Student: The target is a MoaD/ThiS family protein from Flavobacterium frigidarium, with this sequence: MITVKYFGAIAAQANVAEEMVLFAEQSLVDLIQAVITKHNFDTVSYSVAVNHELIQDVATYDLQSNDVVALLPPFAGG

The starting antibody Fv, numbered sequentially along each chain, is: VH: EVKLQESGGGLVQPGGSLKLSCATSGFTDSNSAMYWVRQTPEKRLEWVAYINKNGNRIYYPDTVKGRFTISRDNAKNTLYLQMSRLKSEDTAMYYCARVGQAEPQLYWGQGTTVTVSS VL: DIVLTQSPSSLSASLGDTITITCHASQNIKENLSWYQQKPGNIPKLLIYKASSLHTGVPSRFSGSGSGTGFTLTISSLQPEDIATYYCQQTLNVEWTFGGGTKLEIK

Folding the sequences together gives this model.
Amino acid sequence: MITVKYFGAIAAQANVAEEMVLFAEQSLVDLIQAVITKHNFDTVSYSVAVNHELIQDVATYDLQSNDVVALLPPFAGG
Amino acid sequence: EVKLQESGGGLVQPGGSLKLSCATSGFTDSNSAMYWVRQTPEKRLEWVAYINKNGNRIYYPDTVKGRFTISRDNAKNTLYLQMSRLKSEDTAMYYCARVGQAEPQLYWGQGTTVTVSS
Amino acid sequence: DIVLTQSPSSLSASLGDTITITCHASQNIKENLSWYQQKPGNIPKLLIYKASSLHTGVPSRFSGSGSGTGFTLTISSLQPEDIATYYCQQTLNVEWTFGGGTKLEIK
Repeated sequence: MITVKYFGAIAAQANVAEEMVLFAEQSLVDLIQAVITKHNFDTVSYSVAVNHELIQDVATYDLQSNDVVALLPPFAGG
Repeated sequence: EVKLQESGGGLVQPGGSLKLSCATSGFTDSNSAMYWVRQTPEKRLEWVAYINKNGNRIYYPDTVKGRFTISRDNAKNTLYLQMSRLKSEDTAMYYCARVGQAEPQLYWGQGTTVTVSS
Repeated sequence: DIVLTQSPSSLSASLGDTITITCHASQNIKENLSWYQQKPGNIPKLLIYKASSLHTGVPSRFSGSGSGTGFTLTISSLQPEDIATYYCQQTLNVEWTFGGGTKLEIK
């Protein structure tokens, strides 16, 4: 299982602070695209952290079972 | 809504071959990992093949490795299972299943029956 | 493979009873266990994920607990519609294994 956490205005758009996703050896970019599509998030930028570490290159990160993925709004807030 | 429909099941003799298909529809451009899962007459649930989104990662349990081949054609939204050298213990209801995107659940087809009997 | 040993294999109980079903994993899977309900003639339906999280639309009389290697599904106030076979499944990795199932009958 993977945990996805939403912060700030992103949590308000998702109408949840946290949700669980089945682990299927997916990449981080595929997971992020899936949650954007599910919640119809705005296309504005967000920061992504995995296990409390900001990820610079989302496109090349492979998720592991039990990873915690956080979507963080830009500093300007919403 | 995501919809999965298996086909290609039937009666086959031991040592025979069969190719199952799974047509998927009702999702927009998002592919995900898929499985073949079988349920035996004794009601045991067993995975028999895994394939990732792009088809470049594939796994089988030892019970079918070398006899079963999973593949997918994303342009046709279709998953396949080629079964060869079938044994009586391969008799089961075969389900295709799609891993839910951004959710904890799996989507199942209704299944197709494979019977391996003399 | 991660082996799941489910018990009991069958269970007969009365309406209104509380029952428990156990699942033992051959190695530590943390909380990566799901519970499924399969009614006769139907596909499996997700009840509980991540050991204790209730899936949307599942009645609150279903609950799950455990971590590591030992897990429990509890069904309270048994109803006629609870006649089914129940399965545990590990979700730690993609090489899925299922428990052998517990067939629940109501007297």

Tutor: All the structures and effects on binding here are computed, so treat them as plausible estimates rather than measurements.

Student: What does heavy-chain P104D do?

Tutor: The predicted effect is strongly negative, and no reliable binding pose emerges. Pro104, in CDR-H3, only grazes the target's Met1, Met20, Val21 and Leu22. Aspartate would bring a charge to that greasy patch and remove proline's restraint on the loop, and either could be costly. The starting design remains the baseline.

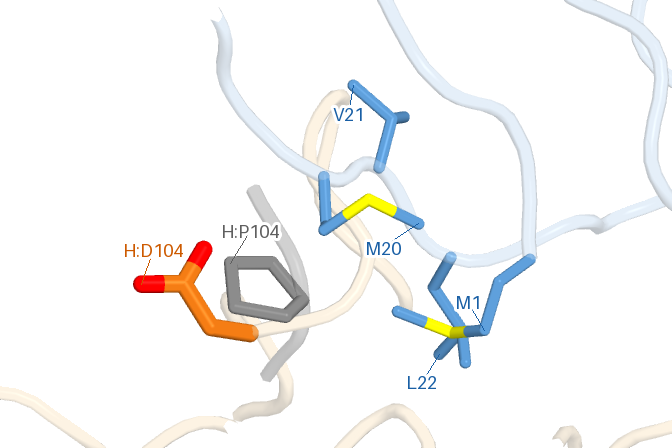
Heavy-chain P104D beside the target's Met1, Met20, Val21 and Leu22, with the old side chain gray, the new one orange and target residues blue. Each close-up shows one of several predicted models, with close polar atoms joined by dashes; the text follows the consensus of the predictions, so the two can differ.

Student: How about heavy-chain R57S with light-chain Y49K?

Tutor: A large predicted loss, with no trustworthy pose. In the baseline, Arg57 of CDR-H2 forms a salt bridge with the target's Glu25, and the framework residue Tyr49 rests against the target's Met1 and Met20. Serine is short and uncharged, while lysine trades an aromatic face for a flexible, charged chain. Either could be responsible.

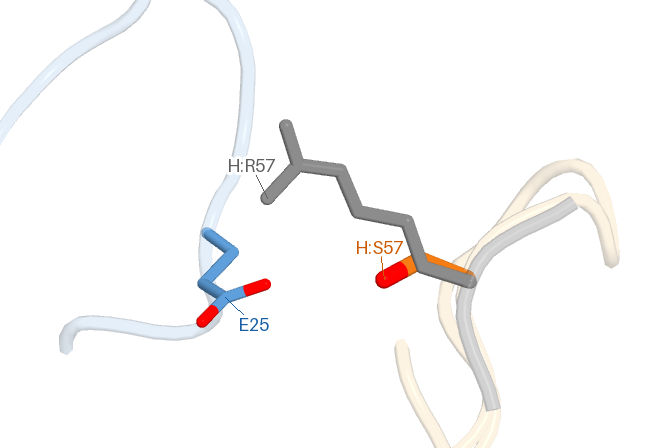
Heavy-chain R57S with the target's Glu25.

Student: What happens with heavy-chain Q105K?

Tutor: It is computed to be highly unfavorable, and the complex becomes uncertain. Gln105 in CDR-H3 has only a marginal contact with the target's Leu22, so the contacts don't explain a loss this large. The added charge may disturb the loop itself.

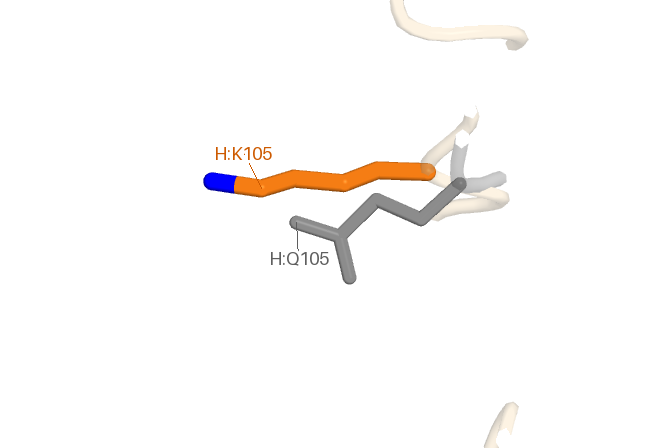
Heavy-chain Q105K, with no target residue close enough to be drawn.

Student: And light-chain N93H?

Tutor: The predicted effect is sharply negative, leaving no dependable pose. Asn93 in CDR-L3 merely brushes the target's Phe23, but its neighbors do more. Light-chain Thr91 and Leu92 hydrogen-bond through their backbones to the target's Met1 and Ser65, respectively, and Val94 lies against the target's Ala24 and Glu25. A ring in the middle of that stretch might distort it.

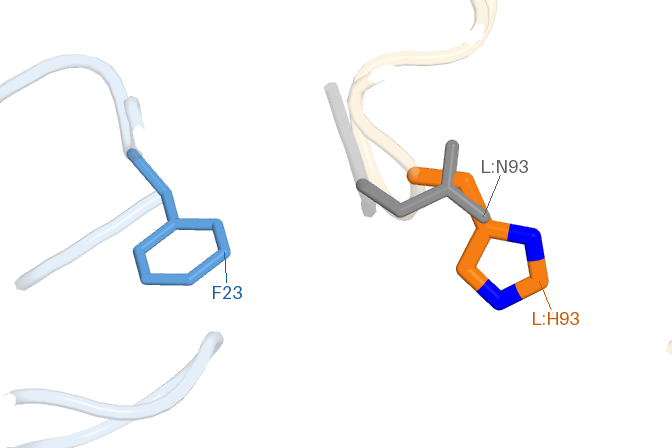
Light-chain N93H next to the target's Phe23.

Student: What about light-chain N93M, at the same position?

Tutor: That is also a large predicted loss without a credible pose. Methionine is flexible and hydrophobic, which might seem a good match for the target's Phe23. Since two quite different replacements both fare badly, I infer that asparagine's small size or hydrogen bonding helps shape CDR-L3.

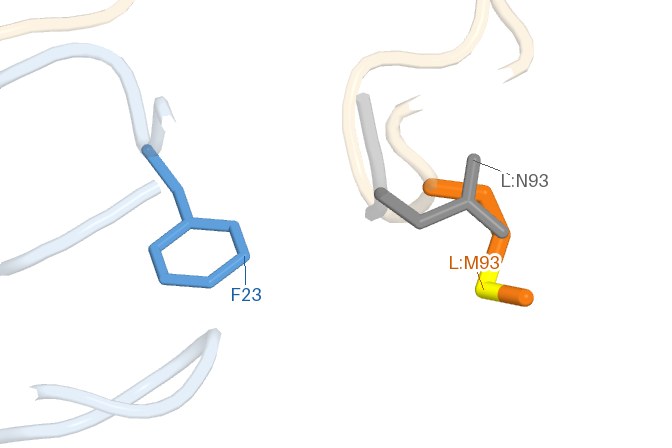
Light-chain N93M next to the target's Phe23.

Student: What comes of heavy-chain E103D with light-chain Y49L?

Tutor: The predicted effect is about neutral, so the baseline stays. Glu103 in CDR-H3 makes a backbone-to-backbone hydrogen bond with the target's Leu22. Asp103 loses it and only skims the target's Met20, Val21, Leu22 and Lys38, while heavy-chain Gln101 comes away from the target's Ala34.

On the light chain, Leu49 covers the target's Met1 and Met20 as tyrosine does, and Lys50 gains a hydrogen bond to the target's Thr3. Gains and losses may cancel. It seems that position 49 can do its job with a hydrophobic side chain that isn't aromatic.

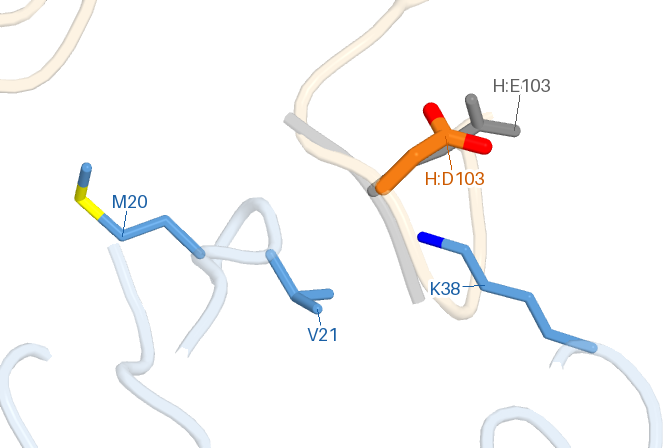
Heavy-chain E103D near the target's Met20, Val21 and Lys38.

Student: Suppose heavy-chain E103D is paired with heavy-chain P104W?

Tutor: This pair is computed to be very unfavorable, and no pose can be trusted. Asp103 is tolerated in the previous mutant, so suspicion falls on Trp104, though it isn't tested alone. Tryptophan suits a hydrophobic patch chemically, but it is far bulkier than proline. Like aspartate at 104, it also gives up the ring that restrains the backbone.

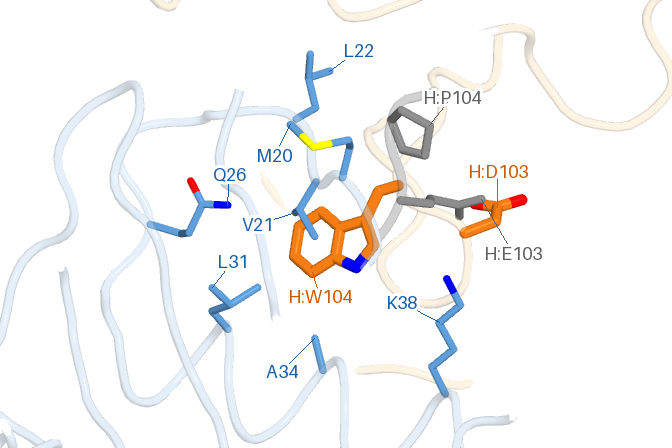
Heavy-chain P104W and E103D among target residues including Met20, Val21, Leu22 and Lys38.

Student: How does heavy-chain Q101E fare with light-chain N32Y?

Tutor: There is a heavy predicted loss, and the binding mode is unresolved. Gln101 in CDR-H3 lies against Ala34 in a target helix, where glutamate would put a charge beside a methyl group. Asn32 in CDR-L1 hydrogen-bonds to the target's Met1 backbone and to its Asn66, and tyrosine is probably too large to reproduce that arrangement. The two effects can't be separated.

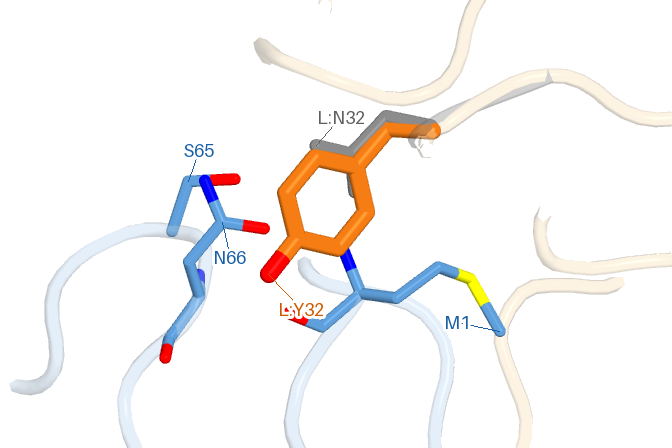
Light-chain N32Y near the target's Met1, Ser65 and Asn66.

Student: What about heavy-chain Y59F with light-chain L92M?

Tutor: The predicted effect is negative, though less severe than the other losses so far. Tyr59 in CDR-H2 both leans on the target's Glu25 and hydrogen-bonds to it. Phenylalanine keeps the packing but has no hydroxyl to make the bond. Met92 preserves Leu92's backbone hydrogen bond to the target's Ser65. The missing hydroxyl is therefore the likelier cause, although methionine may contribute.

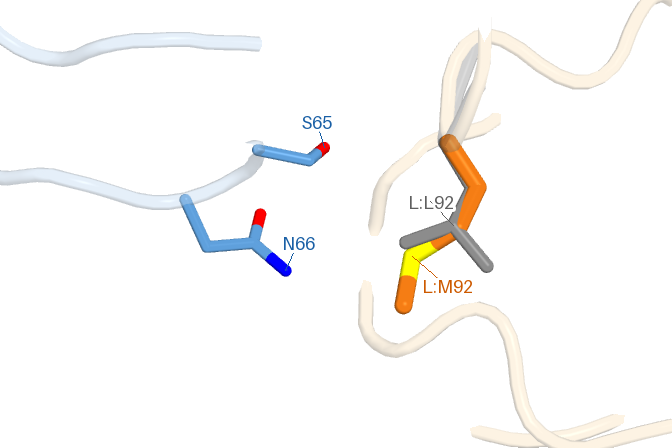
Light-chain L92M beside the target's Ser65 and Asn66.

Student: And heavy-chain Y59D together with heavy-chain E103P?

Tutor: They are computed to be strongly unfavorable, with no convincing pose. Aspartate would replace a hydrogen-bond donor with a negative charge facing the target's Glu25. Proline has no backbone NH and restricts the loop's geometry, which could upset the pairing of residue 103 with the target's Leu22.

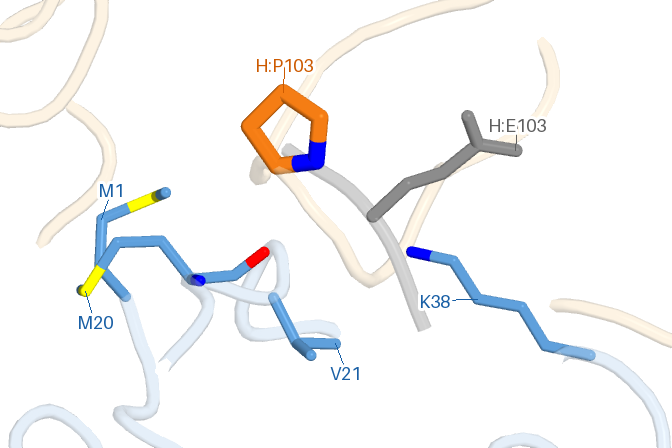
Heavy-chain E103P with the target's Met1, Met20, Val21 and Lys38.

Student: What is the effect of heavy-chain R57Y with light-chain K50W?

Tutor: A major predicted loss, again without a reliable pose. Tyrosine cannot maintain Arg57's salt bridge to the target's Glu25. Lys50 in CDR-L2 lies along the target's Met1 and Met20, where a rigid tryptophan may not fit. Both mutants lacking Arg57 do badly, which suggests its charge matters, but each carries a second change.

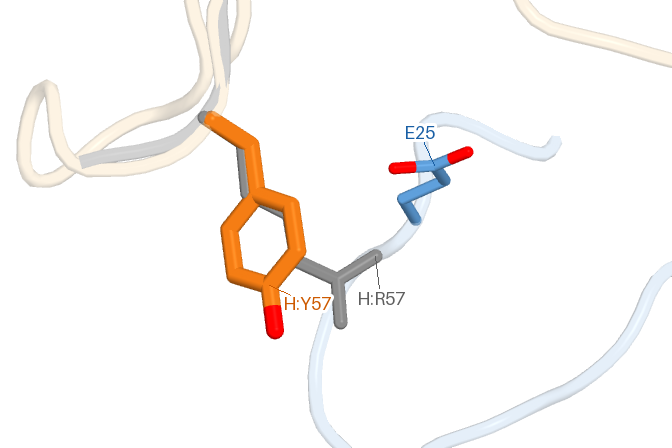
Heavy-chain R57Y with the target's Glu25.

Student: What does heavy-chain Y59D do on its own?

Tutor: Its predicted effect is strongly negative, and the pose is again uncertain. This change is thus enough for a large loss, and the earlier pair tells us little about Pro103. Aspartate lacks tyrosine's ring and hydroxyl, and presumably repels the target's Glu25 as well.

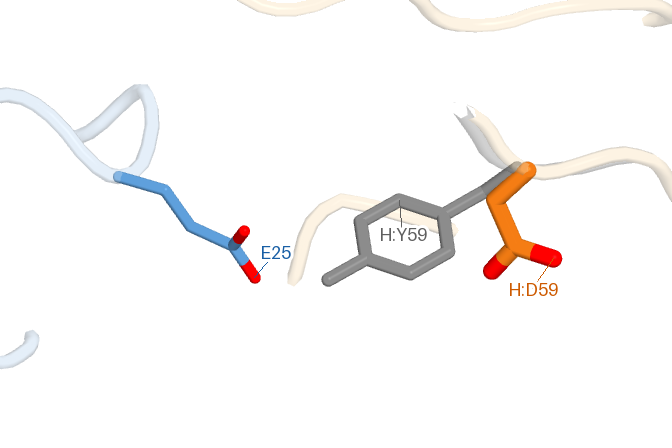
Heavy-chain Y59D with the target's Glu25.

Student: How about heavy-chain Q101W with heavy-chain A102Q?

Tutor: The combination is computed to be highly unfavorable and yields no dependable pose. Both positions in CDR-H3 face the target's helix. Gln101 touches its Ala34, while Ala102 nestles against its Ala34, Val35 and Lys38, with a backbone hydrogen bond to that lysine. Enlarging both side chains plausibly pushes the loop off the helix, though I can't apportion the effect.

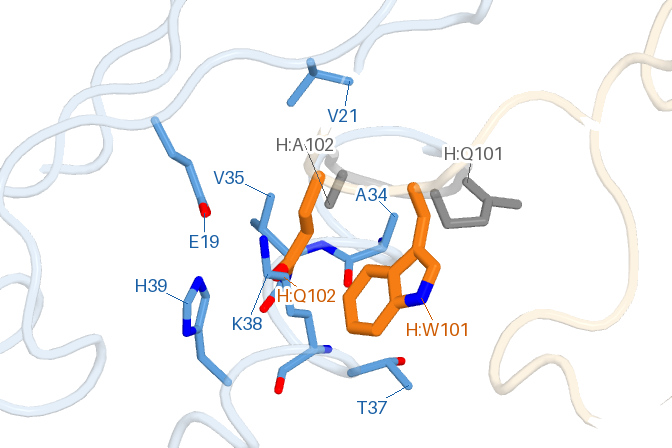
Heavy-chain Q101W and A102Q near target residues including Ala34, Val35, Thr37 and Lys38.

Student: What happens with light-chain N32D?

Tutor: It brings a predicted gain and becomes the new baseline. Asp32 keeps the hydrogen bond to the target's Asn66, and now packs against the target's Met1 instead of hydrogen-bonding to its backbone. Light-chain Lys50 also gains a hydrogen bond to the target's Asn66, and heavy-chain Leu106 settles against the target's Leu22.

Aspartate has nearly the shape of asparagine, so it should fit the same space. Its charge may help position Lys50, or complement the amino terminus of the target chain as modelled, but both ideas are inferences.

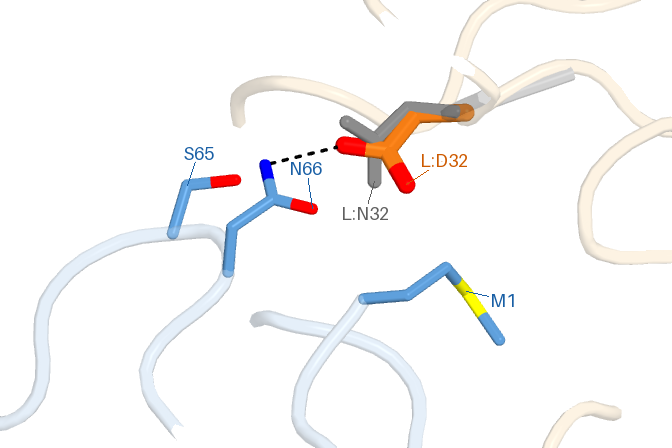
Light-chain N32D with the target's Met1, Ser65 and Asn66.

Student: With Asp32 in place, what do heavy-chain Y59R and L106M do?

Tutor: The predicted effect is positive, and both are carried into the baseline. Arg59 replaces tyrosine's hydrogen bond and packing with a salt bridge to the target's Glu25, joining heavy-chain Arg57 there. Met106 in CDR-H3 makes only slight contact with the target's Leu22, less than leucine does.

The salt bridge is the more obvious explanation, and it fits the other mutants at 59, where losses accompany removing the donor or adding an acid. Still, the changes come together, so the gain belongs to the pair.

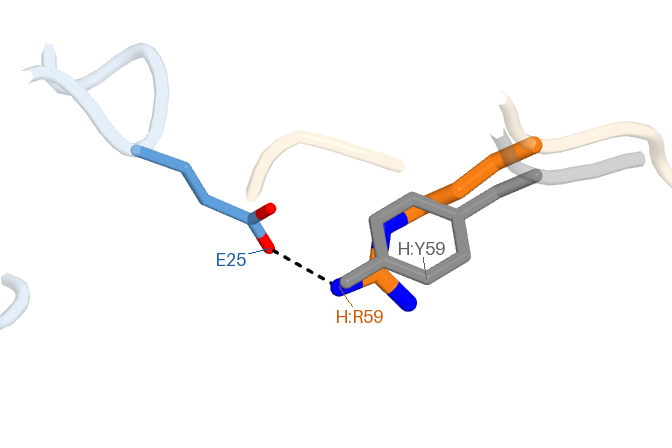
Heavy-chain Y59R with the target's Glu25.

Student: What if we make heavy-chain M106L and light-chain D32N, keeping Arg59?

Tutor: That is a large predicted loss, so the baseline keeps Met106 and Asp32. Leu106 regains its packing against the target's Leu22, and Asn32 recovers the hydrogen bond to the target's Met1 backbone while keeping the one to Asn66. However, neither Asn32 nor light-chain Lys50 now packs against that methionine.

These shifts hardly explain the size of the loss. Removing Asp32 probably contributes, given its predicted benefit alone, but Met106 may matter too. Arg59 evidently does not sustain the gain by itself.

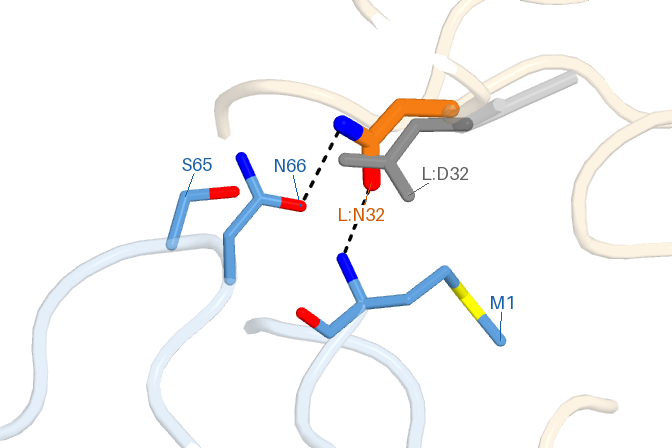
Light-chain D32N with the target's Met1, Ser65 and Asn66.

Student: And heavy-chain A102K?

Tutor: It is computed to be very unfavorable, with no credible pose, and is not kept. In the baseline, Ala102 fits against the target's Ala34 and Val35, and its backbone hydrogen-bonds to the target's Lys38. Lysine would bring a long chain into that tight spot and a positive charge near Lys38. Crowding would also account for the earlier mutant containing Gln102.

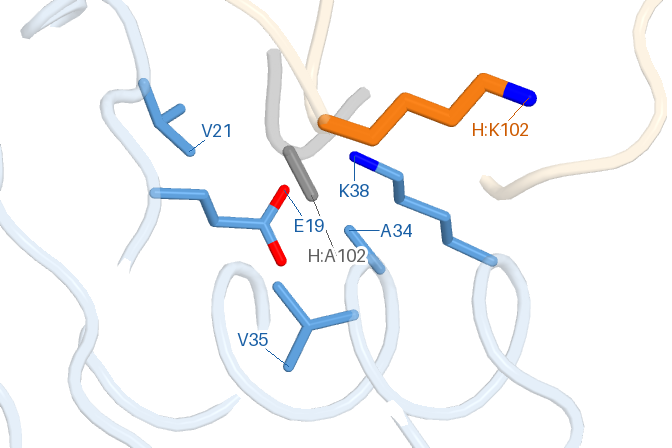
Heavy-chain A102K amid the target's Glu19, Val21, Ala34, Val35 and Lys38.

Student: Which design is best overall?

Tutor: The one carrying light-chain N32D with heavy-chain Y59R and L106M. It shows a predicted gain over the start, and its interface is modelled with confidence. Its sequence is: VH: EVKLQESGGGLVQPGGSLKLSCATSGFTDSNSAMYWVRQTPEKRLEWVAYINKNGNRIRYPDTVKGRFTISRDNAKNTLYLQMSRLKSEDTAMYYCARVGQAEPQMYWGQGTTVTVSS VL: DIVLTQSPSSLSASLGDTITITCHASQNIKEDLSWYQQKPGNIPKLLIYKASSLHTGVPSRFSGSGSGTGFTLTISSLQPEDIATYYCQQTLNVEWTFGGGTKLEIK

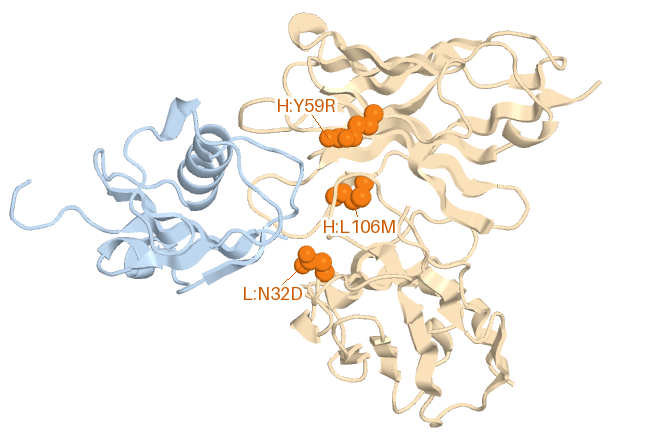
The whole final complex, with the target pale blue, the binder pale orange and the side chains that differ from the start as orange spheres.

Student: So what does this target want from a binder?

Tutor: The predictions favor positive charge from CDR-H2 facing the target's acids. Heavy-chain Arg57 and Arg59 pair with Glu25, Arg57 also reaches Asp62, and Lys53 pairs with Asp30.

They also favor nonpolar cover for the target's Met1, Met20, Leu22 and Ala24. This comes from light-chain Tyr49, the stem of Lys50, Thr91, Val94 and Trp96, along with heavy-chain Val99. At the edge of this patch, a compact acid at light-chain 32 is preferred, sharing the target's Asn66 with Lys50. Heavy-chain Met106 is supported only in combination.

Loop shape appears just as important, since heavy-chain residues 102 and 103 and light-chain residues 91 and 92 hydrogen-bond to the target through their backbones. The predictions favor a small side chain at heavy-chain 102, and keeping heavy-chain Pro104 and Gln105 and light-chain Asn93 despite their faint contacts. They argue against an acid facing the target's Glu25, bulk against its helix, and assuming that a residue is free to change because it makes little contact.